Designing a minibinder against a positive regulator of CheA activity

The target, Positive regulator of CheA protein activity from Myxococcota: MSVLHVLFRVGDAEYAIAADEVLQMESYDGATPVPNAAAHVAGIVQVRGRVVPVVDLRVRFNAPVRERTIDTRVVVAQRGERAVALLVDAAREVARLAPEQLKPPPPMVAAQSAGFVRAIAQVAGRMVMLIDLDRVVGEERLDGE

The starting binder, 84 residues long: SSEEEKKKQGKKNYKEFMKELKDFEKELEEVAENGKELSEEEKFELMKRMIYFVNIKQKFKYWINDIALKKIDKVLDKAEKLLN

The predicted pose of the binder on its target:
């Protein structure tokens, strides 16, 4: 049975997250800086009265950090009882992916992604990398909860 | 706002959910009939609404009968086609 995914772009690469891991999506209007936060934490934002940390995936994935555009989005993801806003360069597409379409990342991708990518899939002839939300977020670097 | 928010959440029921789904499907059908190409803003709003129904499906999947689950999936398929 196929599962709906949100596709998003970070730098020049396409990624996916299962839609059932997403609480909502918003345009990015900036974040409130947090002193001594990890480099990949852009700050915090409020989402429906909750304080949610913003993880800049460009920084997390060692991709180019470019100026904010009208397409810059935050994908607010749910990880257990925590929420995290994933800052991405664009989120324009959805795709249904069946389990048999998900393949292990090739060794080079696995090594370069530091475990942030748990699978790859082909979508309309393009390679899309399914993120591992737990690895992307990490342990105690978030202030939201 | 805790007690009031809990009341609003508790008042959201199957009947109200199914009405929201029907309204969404009707909107999608009107877009498809008009042949209108969606703007980037409209596509983003469509994605946000799709996520809403995914969350509803996930939250209530053990309470909702198979007919309702298939209808949610059917409407999401229509939205996906308009988005892509």
């Amino acid at each position: 049975m196929s599962v709906l995914h949100v596709l998003f772009r970070v730098g020049d690469a396409e990624y996916a997250i299962a839609a059932d891991e997403v609480l909502q999506m918003e345009s990015y209007d900036g974040a409130t800086p947090v002193p001594n936060a990890a480099a990949h934490v852009a700050g915090i934002v409020q989402v429906r009265g909750r304080v949610v940390p913003v993880v800049d995936l460009r920084v997390r994935f060692n991709a180019p950090v470019r100026e904010r555009t009208i397409d810059t989005r935050v994908v607010v993801a749910q990880r257990g009882e925590r929420a995290v806003a994933l800052l991405v360069d664009a989120a324009r597409e959805v795709a249904r992916l069946a389990p048999e379409q998900l393949k292990p990342p090739p060794p080079m991708v696995a090594a370069q992604s530091a475990g942030f990518v748990r699978a790859i899939a082909q979508v309309a002839g393009r390679m899309v990398m399914l993120i591992d939300l737990d690895r992307v977020v990490g342990e105690e670097r978030l202030d939201g909860e | 706002s805790s007690e009031e928010e809990k009341k609003k959440q508790g008042k959201k029921n199957y009947k109200e959910f199914m009405k929201e789904l029907k309204d969404f499907e009707k909107e999608l059908e009107e877009v498809a009939e008009n042949g209108k190409e969606l703007s980037e803003e409209e596509k983003f709003e469509l994605m946000k609404r799709m996520i809403y129904f995914v969350n509803i499906k996930q939250k209530f999947k053990y309470w909702i009968n198979d007919i309702a689950l298939k209808k949610i999936d059917k409407v999401l398929d229509k939205a996906e086609k308009l988005l892509n």

The site consists mostly of target strands, where nonpolar L4, V6, M25 and V94 lie among charged E26, R73, R92 and R96. Target A19 and D20 in a helix and V22 in a loop adjoin them. The binder faces this surface with helices 2 and 3. All structures and binding outcomes here are computed predictions, not measurements. Each variant carries mutations in the parent, the best binder so far.

Problem: Binder F44, in helix 2, rests against target M25, E26 and R73. If we swap in F44N, is the binder predicted to hold on any differently?

Solution: Yes, its predicted hold is far weaker, and F44 stays. No reliable bound arrangement emerges. A small polar amide probably cannot replace the ring's broad contact with these side chains.

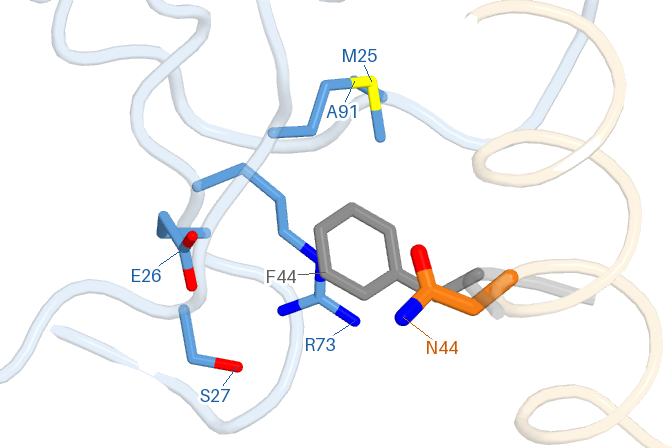
F44N beside target M25, E26 and R73, with the old side chain gray, the new one orange and target residues blue. Each close-up shows one of several predicted models, with close polar atoms joined by dashes; the text counts only contacts that most of the models share.

Problem: In helix 2, E40 forms a salt bridge with target R92, and V54 touches target A19 and D20. Is it true that E40D with V54S would leave predicted binding unaffected?

Solution: No, predicted binding drops, so the parent stands. The shorter D40 hardly reaches target R92, while S54 meets target L4 instead of the valine's partners. Either change could be responsible.

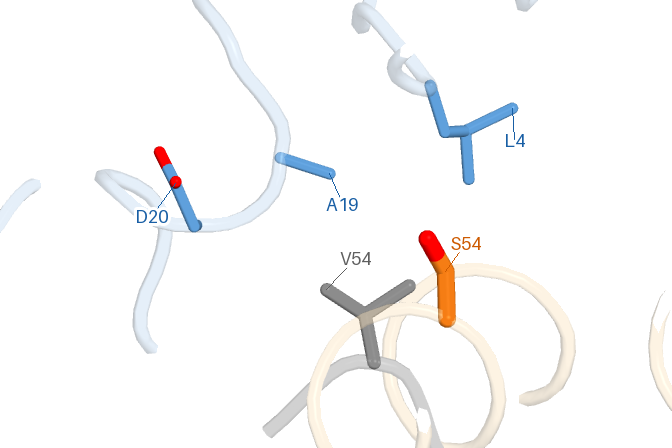
V54S with target L4, A19 and D20.

Problem: I51, in helix 2, sits against target A19 and V22. Could you tell me whether I51H improves predicted affinity?

Solution: No, predicted affinity falls sharply, and I51 stays. The binder cannot be placed with confidence. This nonpolar patch likely suits a branched hydrocarbon better than a polar ring.

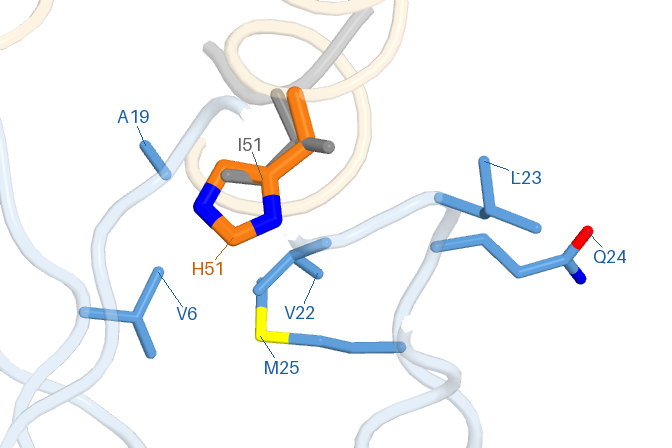
I51H among target V6, A19, V22 and M25.

Problem: Q58, in helix 2, lies against target D20. Q58N would impair predicted recognition of the target. True?

Solution: Not true; predicted recognition stays about level, and the parent is retained. N58 only grazes target D20, suggesting that this contact contributes little.

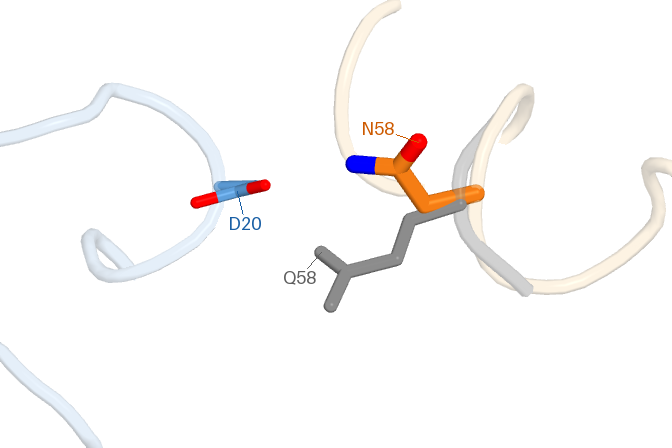
Q58N beside target D20.

Problem: F44 covers target M25, E26 and R73, and Q58 meets target D20. Going by predicted binding, is F44L with Q58R a variant I'd regret ordering?

Solution: Probably; predicted binding gets worse, and neither mutation is kept. L44 retains target M25 and R73 but loses E26, while R58 hydrogen bonds to the backbone of target D20. Binder K48 also leaves target M25. Leucine may cover the patch less fully, though its effect is not isolated.

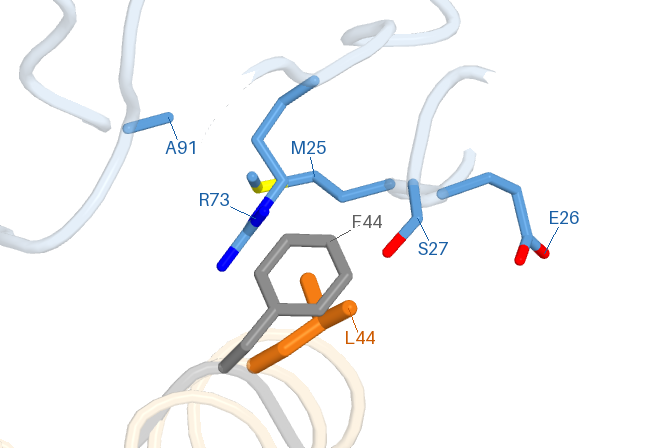
F44L with target M25, E26 and R73.

Problem: In helix 3, D73 and L76 brush target R96, and D77 forms a salt bridge with it. Do D73S, L76Q and D77N together make a weaker predicted binder?

Solution: No, predicted binding is essentially unchanged, and the parent stands. S73 has no lasting contact, and Q76 and N77 scarcely reach target R96. The bridge appears dispensable, perhaps because binder E80 still pairs with that arginine.

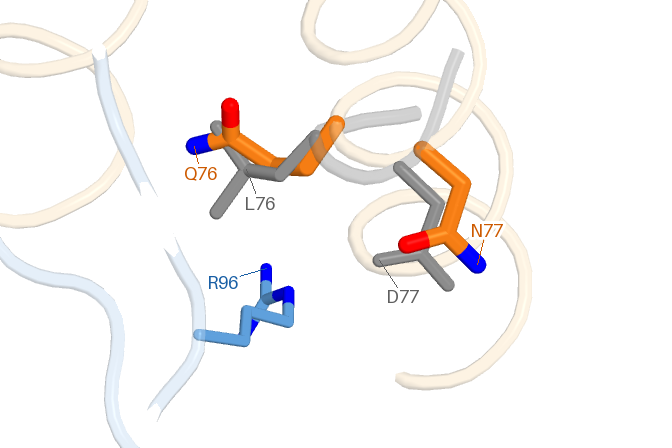
D77N and L76Q near target R96.

Problem: I51 touches target A19 and V22. E80, in helix 3, lies against target V94 and R96, forming a salt bridge with the latter. If we swap in I51L and E80Y, does the predicted hold change?

Solution: Yes, the predicted hold weakens, and both are dropped. Yet L51 adds target V6 and M25, and Y80 trades the bridge for target L4, A95 and a hydrogen bond to the R96 backbone. These broader contacts do not explain the decline.

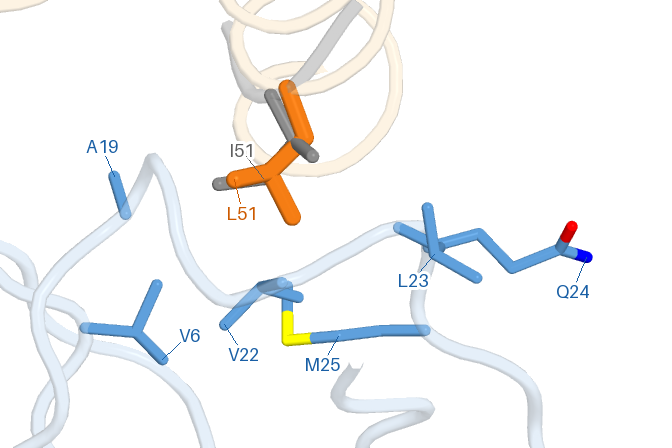
I51L among target V6, A19, V22 and M25.

Problem: I51 meets target A19 and V22, L76 grazes target R96, and L83 in helix 3 rests on target E93 and V94. Is it true that I51Y, L76A and L83Y would leave predicted binding unaffected?

Solution: No, predicted binding drops steeply, so the parent remains. No dependable complex emerges. Given the histidine result, a bulky polar ring at 51 is a plausible cause, but the other mutations may contribute.

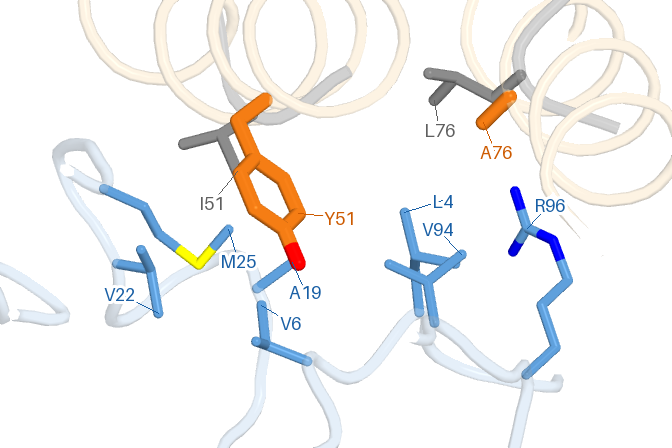
I51Y and L76A with target L4, A19, V22 and R96.

Problem: E40 pairs with target R92, Q58 touches target D20, and D73 brushes target R96. Can you tell me whether E40Q, Q58L and D73S improve predicted affinity?

Solution: No, predicted affinity is steady, and none is adopted. Q40 loses the salt bridge, L58 has no stable contact, and S73 still skims target R96. Since this bridge seems expendable, V54S becomes the likelier culprit in the earlier E40D and V54S pair.

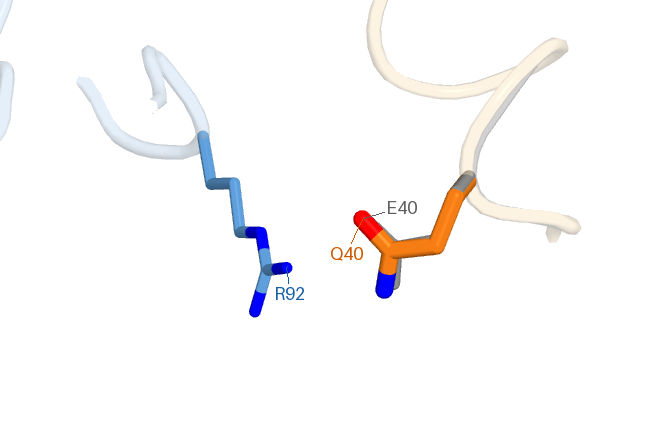
E40Q beside target R92.

Problem: K48, in helix 2, leans on target M25, and L83 on target E93 and V94. K48L with L83F would impair predicted recognition. True?

Solution: True, predicted recognition is severely impaired, and the parent stays. With no trustworthy bound structure, this variant alone cannot show which mutation is responsible.

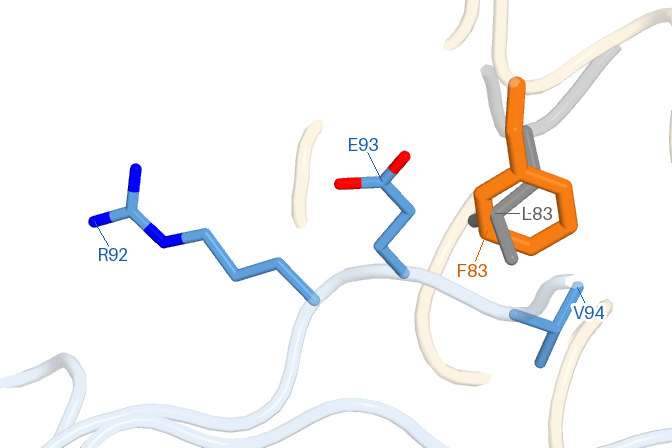
L83F with target R92, E93 and V94.

Problem: L83 contacts target E93 and V94 near the binder's C terminus. Going by predicted binding, would I regret ordering L83F alone?

Solution: No, predicted binding improves, and this becomes the parent. F83 keeps the same partners. Binder I51 gains target V6, L76 and E80 gain target L4, and E80 loses its salt bridge, so the ring may reseat the binder slightly. The result also implicates K48L in the preceding loss, at least alongside F83.

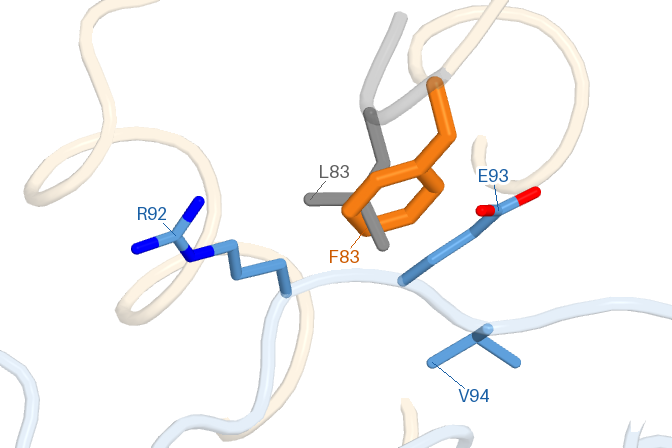
L83F beside target R92, E93 and V94.

Problem: F60, in helix 2, has no lasting target contact, and E80 now touches target L4 and A95. Do F60Y and E80M make a weaker predicted binder?

Solution: No, a stronger one is predicted, and both carry forward. Y60 remains off the interface, while M80 lies along target V94, A95 and R96. A flexible nonpolar chain may suit this strand better than an unpaired charge, although Y60 could also contribute.

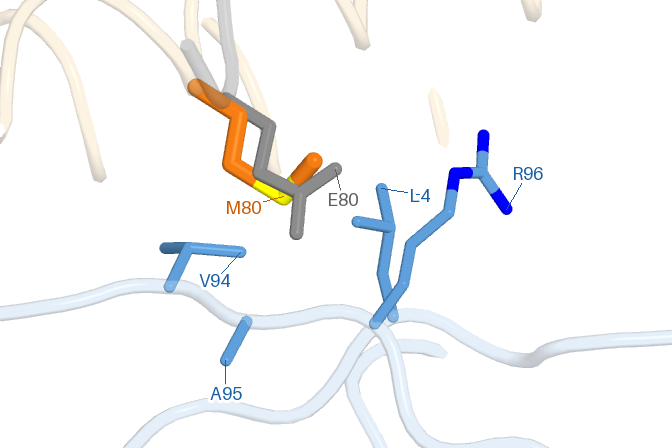
E80M with target L4, V94, A95 and R96.

Problem: F44 rests on target M25, E26 and R73, and D77 pairs with target R96. If we swap in F44Y and D77S, is the binder expected to hold on differently?

Solution: Yes, its predicted hold is much weaker, and both are discarded. Its placement becomes uncertain. Because losing the D77 bridge is tolerated in an earlier parent, suspicion falls on tyrosine's added hydroxyl, which may not fit.

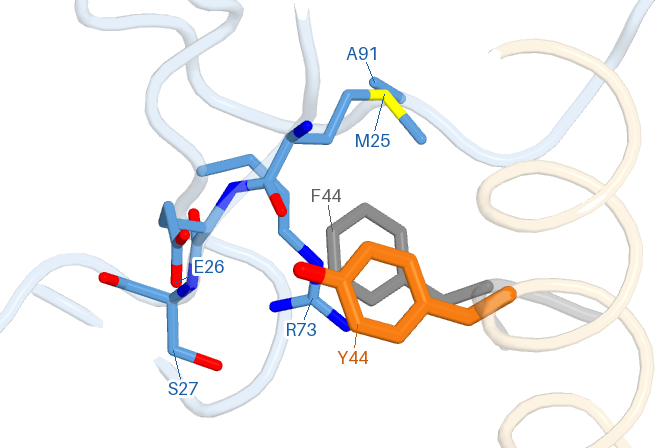
F44Y beside target M25, E26 and R73.

Problem: D77 forms a salt bridge with target R96, and F83 touches target E93 and V94. Is it true that D77N with F83Q would leave predicted binding unaffected?

Solution: Yes, predicted binding is essentially unaffected, and the parent stands. N77 hydrogen bonds to target R96. Q83 keeps the ring's partners and hydrogen bonds to the backbone of target V94. These bonds may offset the lost ring and charge.

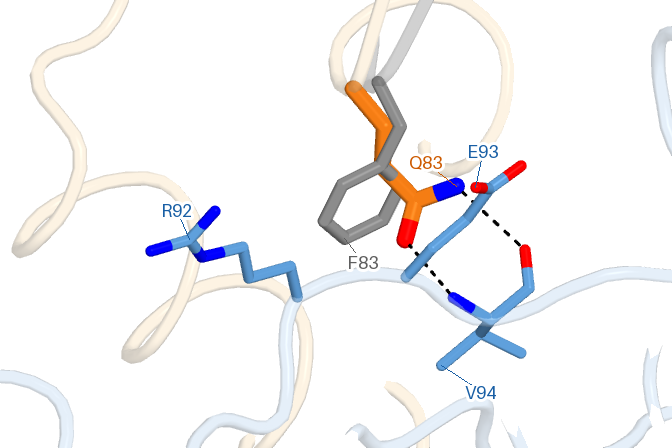
F83Q with target R92, E93 and V94.

Problem: M47, in helix 2, nestles between target M25 and the stretch from A91 to V94. Would you tell me whether M47R improves predicted affinity?

Solution: No, predicted affinity drops greatly, and M47 stays. R47 hydrogen bonds to the backbone of target A91 and R92 but loses target M25 and E93. Burying a charge probably costs more than those bonds repay, even with a new salt bridge between binder K48 and target E26.

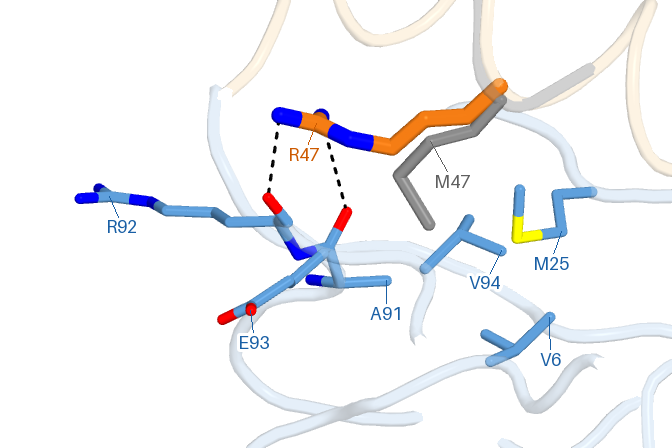
M47R among target M25, A91, R92 and V94.

Problem: Y14 and F17 in helix 1 and A68 in helix 3 make no persistent target contact. Y14L, F17R and A68D together would impair predicted recognition. True?

Solution: Not true; predicted recognition improves, and all three are kept. None of the new residues steadily touches the target, so contacts do not explain the gain. An effect on the binder's own fold is possible.

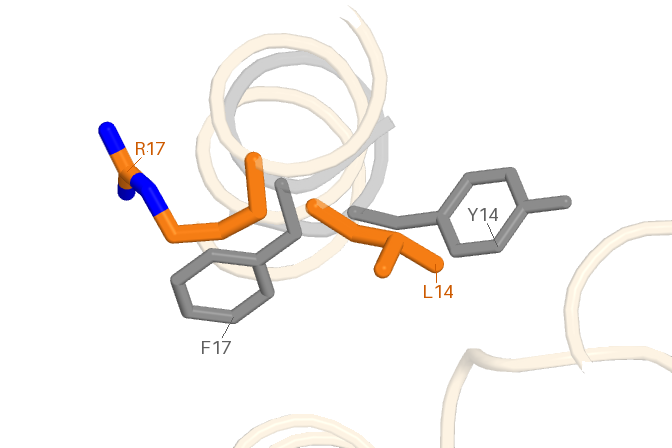
Y14L and F17R, with no target residue near enough to be drawn.

The best design combines Y14L, F17R, F60Y, A68D, E80M and L83F. It is predicted to bind far better than the start, with a confidently modelled interface.

Its sequence: SSEEEKKKQGKKNLKERMKELKDFEKELEEVAENGKELSEEEKFELMKRMIYFVNIKQKYKYWINDIDLKKIDKVLDKAMKLFN

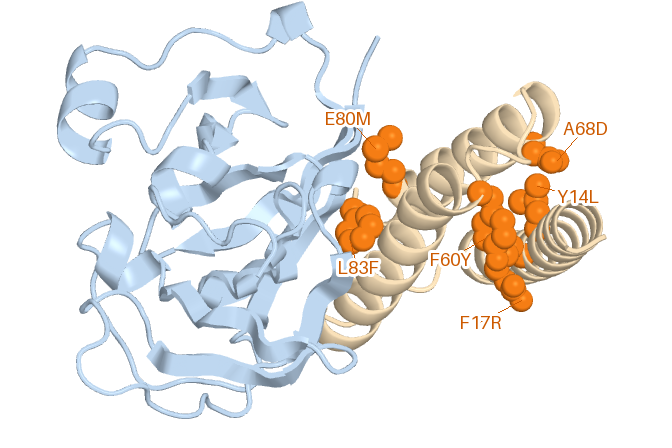
The final complex, with the target pale blue, the binder pale orange and side chains that differ from the start as orange spheres.

The predictions favor a nonpolar core on binder helix 2: phenylalanine at 44 against target M25, E26 and R73, methionine at 47 between target M25 and V94, and isoleucine at 51 over target V6, A19 and V22. They also favor keeping K48 and probably V54. Binder M50, on target V94, and N55, hydrogen bonded to the backbone of target V22 and L23, complete this face but are untested.

On helix 3, the predictions favor phenylalanine over leucine at 83, with glutamine comparable when paired with D77N, and methionine at 80, tested only alongside F60Y. Salt bridges from binder 40 and 77 and the contact at 58 appear optional, while mutations away from the interface can help. The predictions argue against a small polar residue at 44, arginine at 47, leucine at 48 and a polar ring at 51. Even conservative replacements at 44 and 51 appear only in variants predicted to bind worse, so added contacts alone are a poor reason to disturb this core.